Researcher: The target is a bacterial WYL domain-containing protein: MLPNTIQLISQAIKEKRCIAVRYHDQRQIRVVEPHAVYTDERGELVMDGYQTRGHSASGRPPPFWRPFRMSKITAVSVLKETFQPRVAEGFSANRLKYRSGLVAIVQDSQPAFAYVYPAQTTEIGPHLPDGLRR

The starting antibody Fv, with heavy (HC) and light (LC) chains each numbered sequentially, is: VH: QVQLVQSGAEVKKPGSSVKVSCKASGYTFTSNVIHWVRQAPGQGLEWMGIIDPKDDSTYYNQRFKGRVTITADESTSTAYMELSSLRSEDTAVYYCARDGPFSIALEYWGQGTLVTVSS VL: DIVMTQTPLSLSVTPGQPASISCRSSQSLVDISGNTELHWYLQKPGQSPQLLIYKVSNRASGVPDRFSGSGSGTDFTLKISRVEAEDVGVYYCMQSRQLPYTFGQGTKLEIK

The two are predicted to dock like this:
Amino acid sequence: MLPNTIQLISQAIKEKRCIAVRYHDQRQIRVVEPHAVYTDERGELVMDGYQTRGHSASGRPPPFWRPFRMSKITAVSVLKETFQPRVAEGFSANRLKYRSGLVAIVQDSQPAFAYVYPAQTTEIGPHLPDGLRR
Amino acid sequence: QVQLVQSGAEVKKPGSSVKVSCKASGYTFTSNVIHWVRQAPGQGLEWMGIIDPKDDSTYYNQRFKGRVTITADESTSTAYMELSSLRSEDTAVYYCARDGPFSIALEYWGQGTLVTVSS
Amino acid sequence: DIVMTQTPLSLSVTPGQPASISCRSSQSLVDISGNTELHWYLQKPGQSPQLLIYKVSNRASGVPDRFSGSGSGTDFTLKISRVEAEDVGVYYCMQSRQLPYTFGQGTKLEIK
Repeated sequence: MLPNTIQLISQAIKEKRCIAVRYHDQRQIRVVEPHAVYTDERGELVMDGYQTRGHSASGRPPPFWRPFRMSKITAVSVLKETFQPRVAEGFSANRLKYRSGLVAIVQDSQPAFAYVYPAQTTEIGPHLPDGLRR
Repeated sequence: QVQLVQSGAEVKKPGSSVKVSCKASGYTFTSNVIHWVRQAPGQGLEWMGIIDPKDDSTYYNQRFKGRVTITADESTSTAYMELSSLRSEDTAVYYCARDGPFSIALEYWGQGTLVTVSS
Repeated sequence: DIVMTQTPLSLSVTPGQPASISCRSSQSLVDISGNTELHWYLQKPGQSPQLLIYKVSNRASGVPDRFSGSGSGTDFTLKISRVEAEDVGVYYCMQSRQLPYTFGQGTKLEIK
């Protein structure tokens, strides 16, 4: 496992950003919506991800849920593409498996930043940071 | 509209068992955890346990361990709570309740099922 | 188990006056994400409990803005700015930080 994989994936979870991963001995890329990082009953780190694109060793076409063993992630990049938690597809932060050894999990809050990459080329005028308006 | 509809009131003898049903509708049954809570007459709320219908995992309050069994049937969108070896102090209204995807706050409650245990 | 202690256990309020209910936990209710897992319910006479406030200060859908929640860590308060007749019932706090989940004893609100 790369030294900063936990930090990168936890940050992507906090920001609700998709990640691109190489997994196990595969060279092909998977695009995943990371929802939680937790320790399983064996003490191993697992990421629950909703894979939307890319390779599947089982041949199962995306999208699907998959537990990724973080020790088997050989490359990770945090993408600019964002996601909303997959509640309709069965995500719940209340799962019993998340009660012990939780490291990170998606929250029901919007990103708190003014920057919106490329889709917002015209930033609106001053609002919150100008004059401390509330 | 999310609804939880419970089975009707029951009268039971000490030493017997009761199984209360909770039929869920208005959402995907496996997307949320189901809790069971009871309330003895004139008393407060007592949390009994949970089931995650996604994988059938459960947790029981130790006060009921060995006597309570919580199950779920995805095909009917129904959760069940069975309490065995009934005692008179088990006389209570039994509620099922559903939490949300981001908070273990009990957003939706069933109407309650009165179980009366009497000799 | 986390013990939840409510005070007062009974409260009698003149209509239009404020009310305040305290809930204290035996341990911090803050989780690793910074959320505080403290919730408030109202049980009106003859009804099932209903969610009022979740995660300390968030009003559930349909709850009037005269209800507000506050607090941090282990010390929490539910306030009703102007009590109305329909507010009668028993108020419960609940923690969902740690299994088994636990409720406070309840606070009965009456109109005098």

Modeller: All structures and outcomes here are computed predictions, untested by experiment.

Researcher: The first mutant combines HC K54W and D99Q. HC Lys54 lies against target Arg95, and HC Asp99 hydrogen-bonds to target Asn94. Is it predicted to bind worse?

Modeller: No, about equally, so the starting design remains the baseline. In a different pose, HC Trp54 still meets target Arg95, while HC Gln99 hydrogen-bonds to target Arg99, perhaps an even trade.

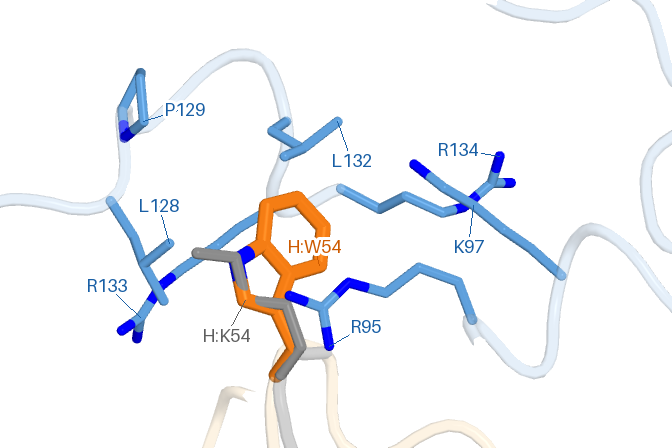
HC K54W is shown with the old side chain gray, the new one orange and target residues, including Arg95 and Lys97, blue. In every panel, a dashed line is a polar contact in that particular model; the text follows the consensus of the predictions, so the two can differ.

Researcher: HC Pro101 touches target Val87 and shares a backbone hydrogen bond with target Ala93; HC Ser103 makes one with target Asn94. Do HC P101E and S103I improve predicted recognition?

Modeller: Yes, greatly, and both enter the baseline. Neither new residue makes much contact, but the pose shifts: HC Val33 and Asp99 leave target Asn94, HC Val33 reaches target Arg99, and HC Asp52 engages target Leu96. The benefit may come from that repositioning.

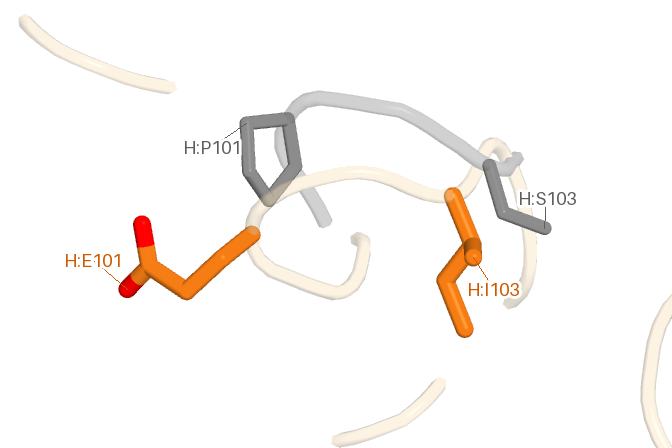
HC P101E and S103I are shown with no target residue close enough to draw.

Researcher: LC Ser33 hydrogen-bonds to target Gln107, and LC Leu99 grazes target Leu96, Arg99 and Ser100. Are LC S33D and L99H bad news for predicted binding?

Modeller: Yes, very bad news. No reliable pose emerges, so contacts cannot explain why.

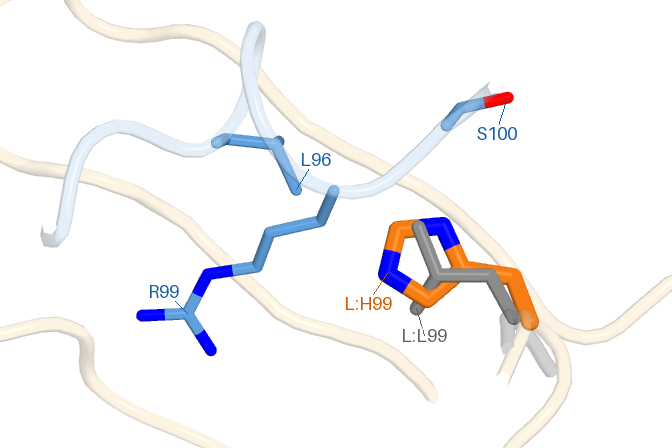
LC L99H is overlaid on the baseline pose beside target Leu96, Arg99 and Ser100.

Researcher: HC Phe102 now rests only on target Asp108, and LC Glu37 has no stable contact. Should HC F102S with LC E37Q bind worse?

Modeller: No, it is predicted to bind better, and becomes the baseline. Neither new residue holds a steady contact, so the cause is unclear.

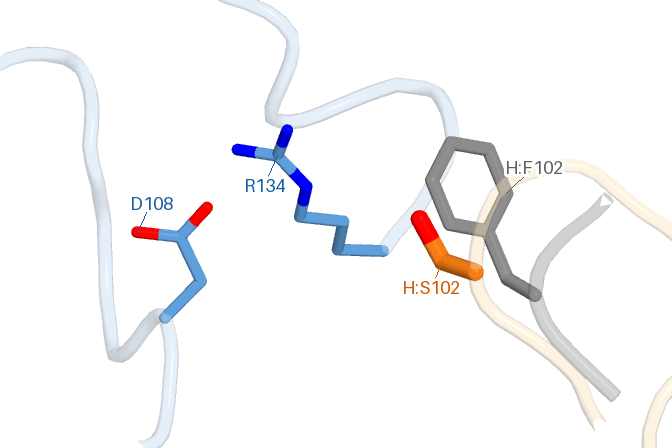
HC F102S is shown with target Asp108 and Arg134.

Researcher: HC Ser57 brushes target Leu96, and HC Asp99 now forms a salt bridge with target Arg99. Do HC S57D and D99K improve modelled recognition?

Modeller: No, it worsens sharply, leaving no trustworthy pose. Lysine may repel target Arg99, as the earlier neutral glutamine would not, though HC S57D could also contribute.

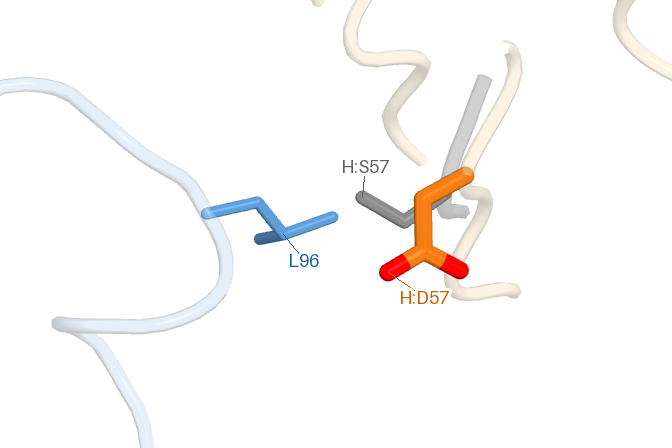
HC S57D is overlaid on the baseline pose beside target Leu96.

Researcher: HC Asp52 pairs with target Arg95 and hydrogen-bonds to target Leu96's backbone; HC Lys54 flanks that arginine. Are HC D52I and K54E bad news for predicted binding?

Modeller: Yes, very. In a different pose, HC Ile52 contacts target Asn94, Arg95 and Leu96, while HC Glu54 bonds to target Ser92 and Asn94 and forms a salt bridge with the arginine. These apparently cannot replace the original arrangement.

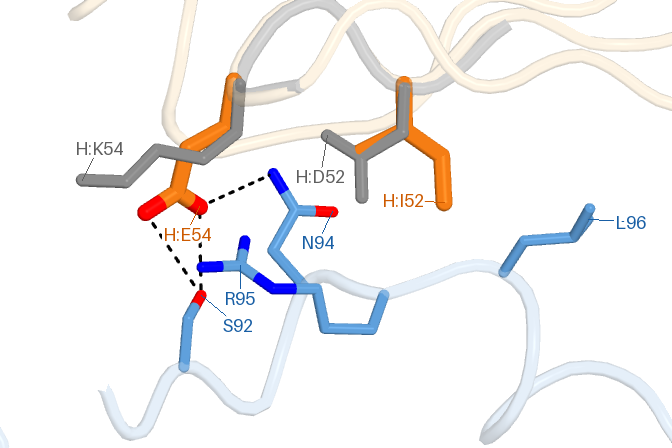
HC D52I and K54E are shown with target Ser92, Asn94, Arg95 and Leu96.

Researcher: HC Val33 leans on target Arg99, and HC Glu101 has a backbone hydrogen bond with target Asn94. Do HC V33D and E101S improve predicted recognition?

Modeller: No, it falls steeply, with no dependable pose. Putting a charge at a nonpolar contact may be costly, but neither mutation is isolated.

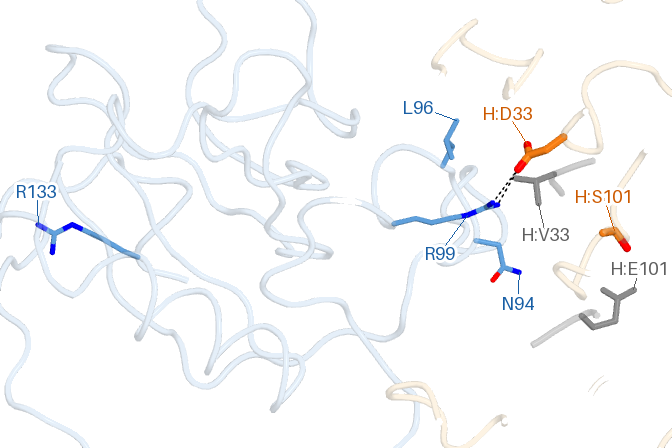
HC V33D and E101S are shown with target Asn94, Leu96, Arg99 and Arg133.

Researcher: HC Ser102 has no lasting contact, while LC Ser33 bonds to target Gln107. Is HC S102W with LC S33H expected to bind worse?

Modeller: No, better, and both join the baseline. The pose shifts, and HC Trp102 covers target Pro85, Phe91, Ala93, Val106, Gln107 and Asp108. LC His33 nestles against target Ile105 and Gln107, hydrogen-bonding to the former's backbone and to the latter. Both the indole's burial on a largely nonpolar patch and histidine's bonds plausibly help.

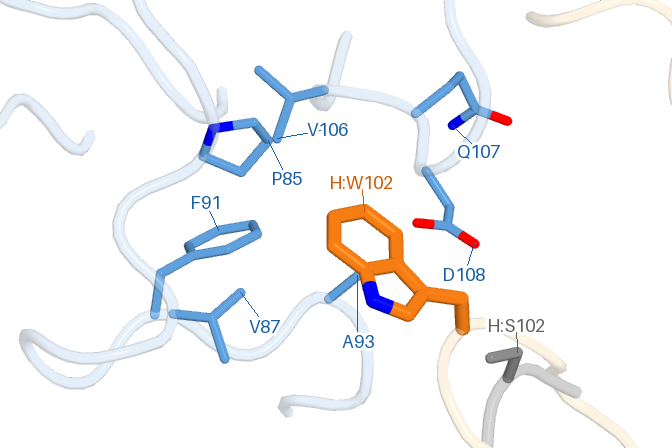
HC S102W is shown with target residues including Pro85, Phe91 and Val106.

Researcher: HC Asn32 sits against target Asn94, which HC Ile103 only skims. Are HC N32L and I103Y bad news for computed binding?

Modeller: Yes, very bad news. HC Leu32 makes only glancing contact, HC Tyr103 nothing steady, and HC Trp102 loses target Pro85, Phe91 and Ala93. A shifted pose seems to unseat the tryptophan.

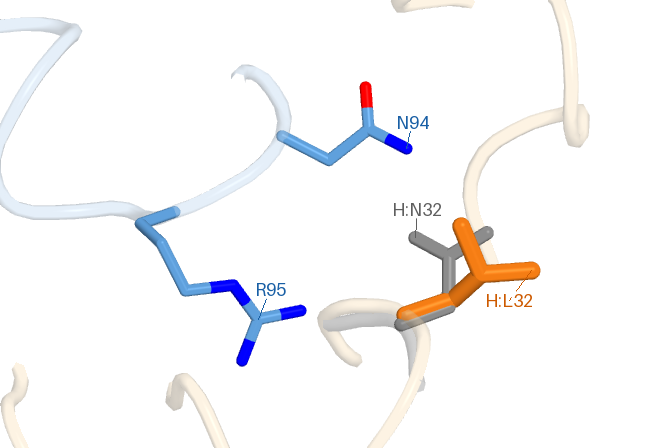
HC N32L is shown with target Asn94 and Arg95.

Researcher: HC N32G changes that same asparagine, and LC Y101Q replaces a tyrosine hydrogen-bonded to target Arg99. Does predicted recognition improve?

Modeller: No, it worsens greatly. LC Gln101 keeps the bond, but HC Gly32 scarcely reaches target Asn94, and HC Val33 slips off target Arg99. Both replacements of HC Asn32 loosen its contact, suggesting asparagine fits particularly well.

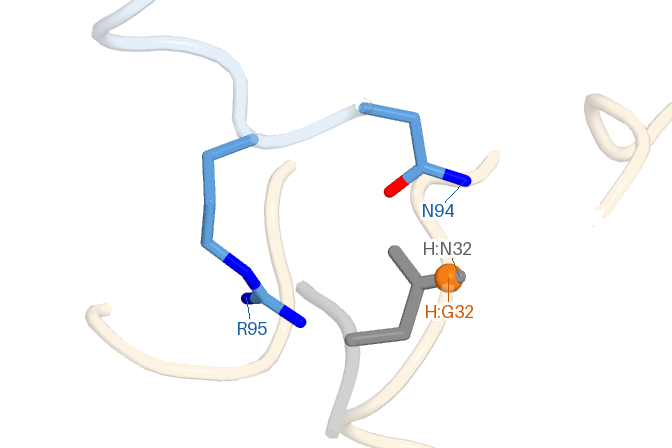
HC N32G is shown with target Asn94 and Arg95.

Researcher: HC Trp102 covers the target's Phe91 patch, and LC His33 bonds to target Ile105 and Gln107. Is HC W102Y with LC H33F predicted to bind worse?

Modeller: Yes, worse. The tyrosine finds no stable contact, and the phenylalanine touches target Leu102, Ile105 and Gln107 without hydrogen bonds. Aromatic character alone appears insufficient.

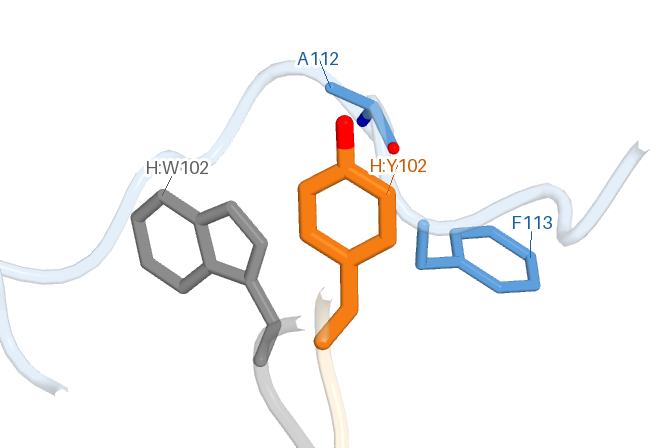
HC W102Y is shown with target Ala112 and Phe113.

Researcher: HC K54E replaces the lysine against target Arg95, and LC H33N that same histidine. Does modelled recognition improve?

Modeller: No, it drops sharply. HC Glu54 still touches the arginine, but LC Asn33 merely rests on target Gln107, and HC Val33 loses target Arg99. Histidine's missing bonds may matter, although both mutants carrying HC K54E fare badly.

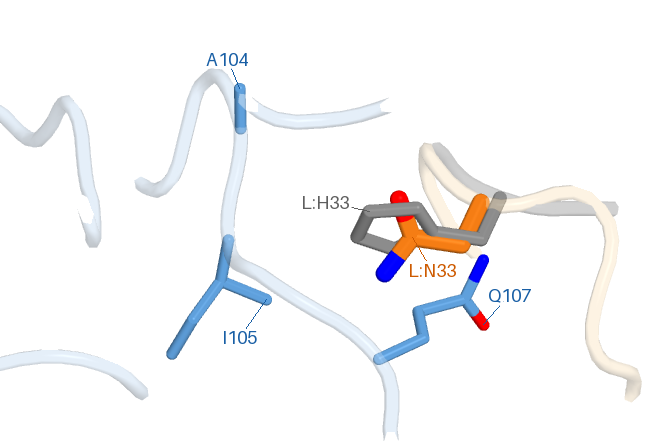
LC H33N is shown with target Ala104, Ile105 and Gln107.

Researcher: HC Gly100 bonds through its backbone to target Asn94, and LC Ile32 contacts target Leu102 and Val103. Are HC G100D and LC I32V bad news for predicted binding?

Modeller: Yes, very. The pose changes, HC Asp100 only grazes target Asn94, and LC Val32 loses target Val103. The loops may need glycine's flexibility, isoleucine's reach, or both.

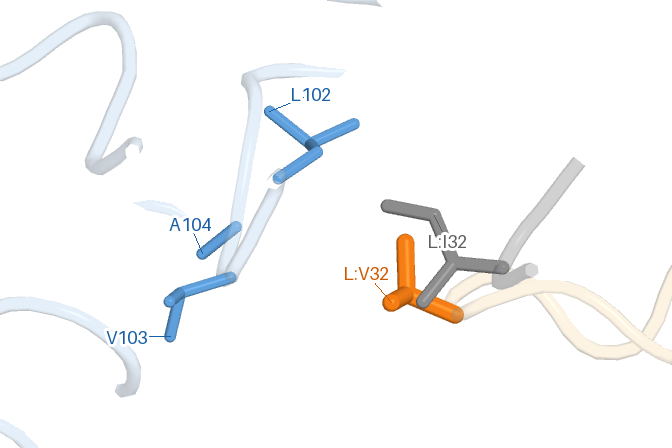
LC I32V is shown with target Leu102, Val103 and Ala104.

Researcher: HC Ser31 makes backbone hydrogen bonds with target Ser92 and Arg95, while HC Trp102 fills its patch. Is HC S31Q with W102K expected to bind worse?

Modeller: Yes, worse. HC Gln31 keeps only the arginine bond. HC Lys102 forms a salt bridge with target Asp108, probably poor compensation for the indole's broad coverage.

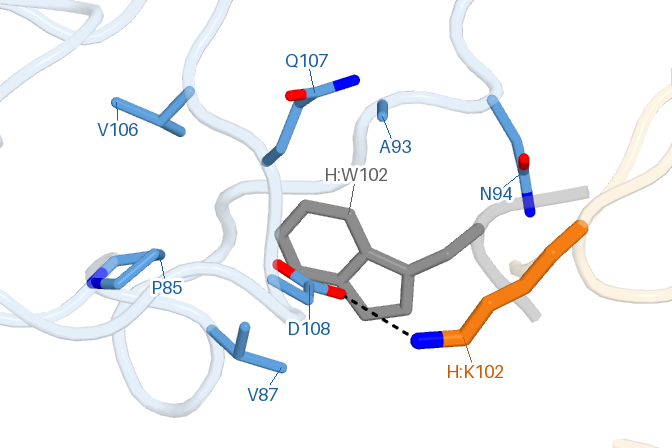
HC W102K is shown with target residues including Val106, Gln107 and Asp108.

Researcher: HC S31Y and V33W enlarge that serine and the valine against target Arg99. Does predicted recognition improve?

Modeller: No, it is far poorer. HC Trp33 contacts target Asn94, Arg95, Leu96 and Arg99, but HC Tyr31 only brushes target Arg134. The added bulk probably forces the different pose they adopt.

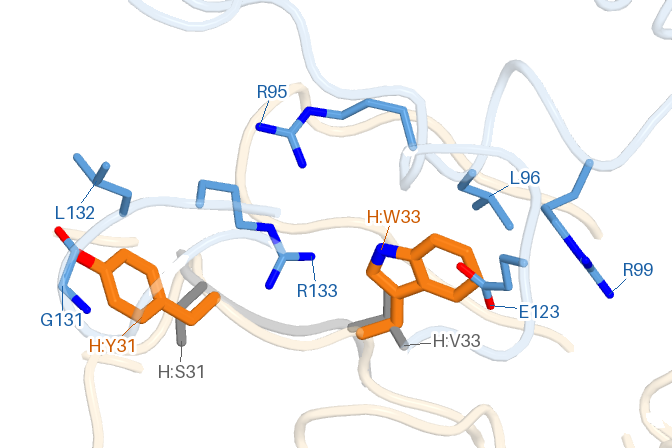
HC S31Y and V33W are shown with target residues including Arg95, Leu96 and Arg99.

Researcher: HC Ile104 lies against target Asn94 and Arg99, and HC Trp102 against its patch. Are HC W102N and I104L bad news for computed binding?

Modeller: Yes, bad news. Both new residues make only faint contact, and HC Gly100 and LC His33 lose backbone hydrogen bonds. A smaller side chain and altered branching may loosen the loop's fit.

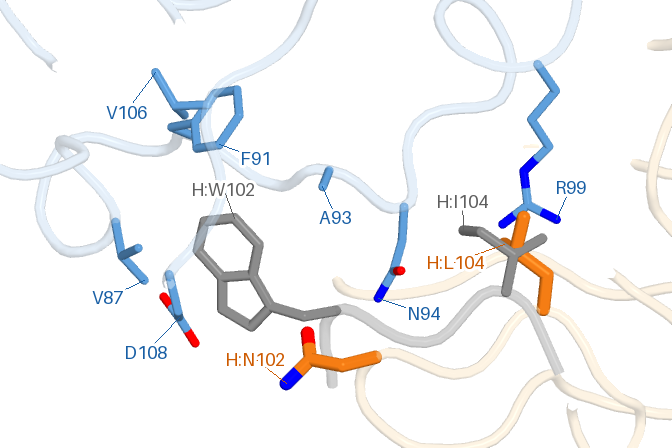
HC W102N and I104L are shown with target residues including Phe91, Asn94 and Arg99.

Researcher: HC Lys54 contacts target Arg95, and LC Tyr101 bonds to target Arg99. Is HC K54G with LC Y101H predicted to bind worse?

Modeller: Yes, much worse. Each replacement hardly meets its arginine, suggesting both positions need reach.

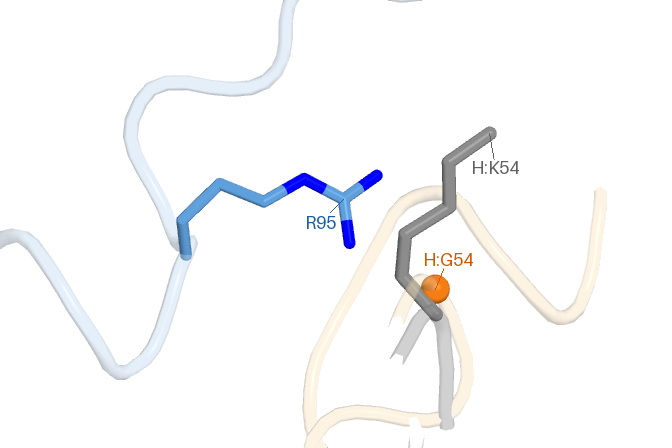
HC K54G is shown with target Arg95.

Researcher: Which design ranks highest overall?

Modeller: The baseline carrying HC P101E, F102W and S103I with LC S33H and E37Q. It has a confidently modelled interface and is predicted to bind far better than the start: VH: QVQLVQSGAEVKKPGSSVKVSCKASGYTFTSNVIHWVRQAPGQGLEWMGIIDPKDDSTYYNQRFKGRVTITADESTSTAYMELSSLRSEDTAVYYCARDGEWIIALEYWGQGTLVTVSS VL: DIVMTQTPLSLSVTPGQPASISCRSSQSLVDIHGNTQLHWYLQKPGQSPQLLIYKVSNRASGVPDRFSGSGSGTDFTLKISRVEAEDVGVYYCMQSRQLPYTFGQGTKLEIK

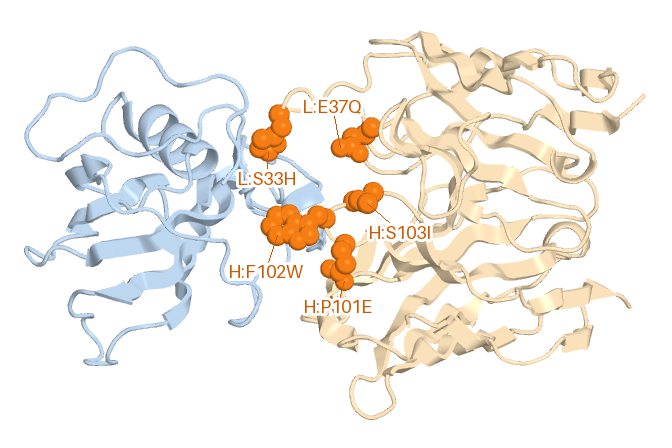
The final complex shows the target in pale blue, the binder in pale orange and side chains differing from the start as orange spheres.

Researcher: What does this target want from a binder?

Modeller: The predictions favor tryptophan at HC 102 over target Pro85, Phe91 and Val106, hydrogen-bonding histidine at LC 33 beside target Ile105 and Gln107, and nonpolar LC Ile32 against target Leu102 and Val103. They pair target Arg95 with acidic HC Asp52, flanked by long HC Lys54, and target Arg99 with HC Asp99, supported by HC Val33, HC Ile104 and LC Tyr101. Near target Asn94 they favor HC Asn32 and Gly100, with HC Glu101 and Ile103 perhaps setting the pose.

They disfavor a positive charge at HC 99, bulk or charge at HC 33, glutamate or glycine at HC 54, and giving up the tryptophan. Since mutations come in pairs, each single-position preference remains an inference.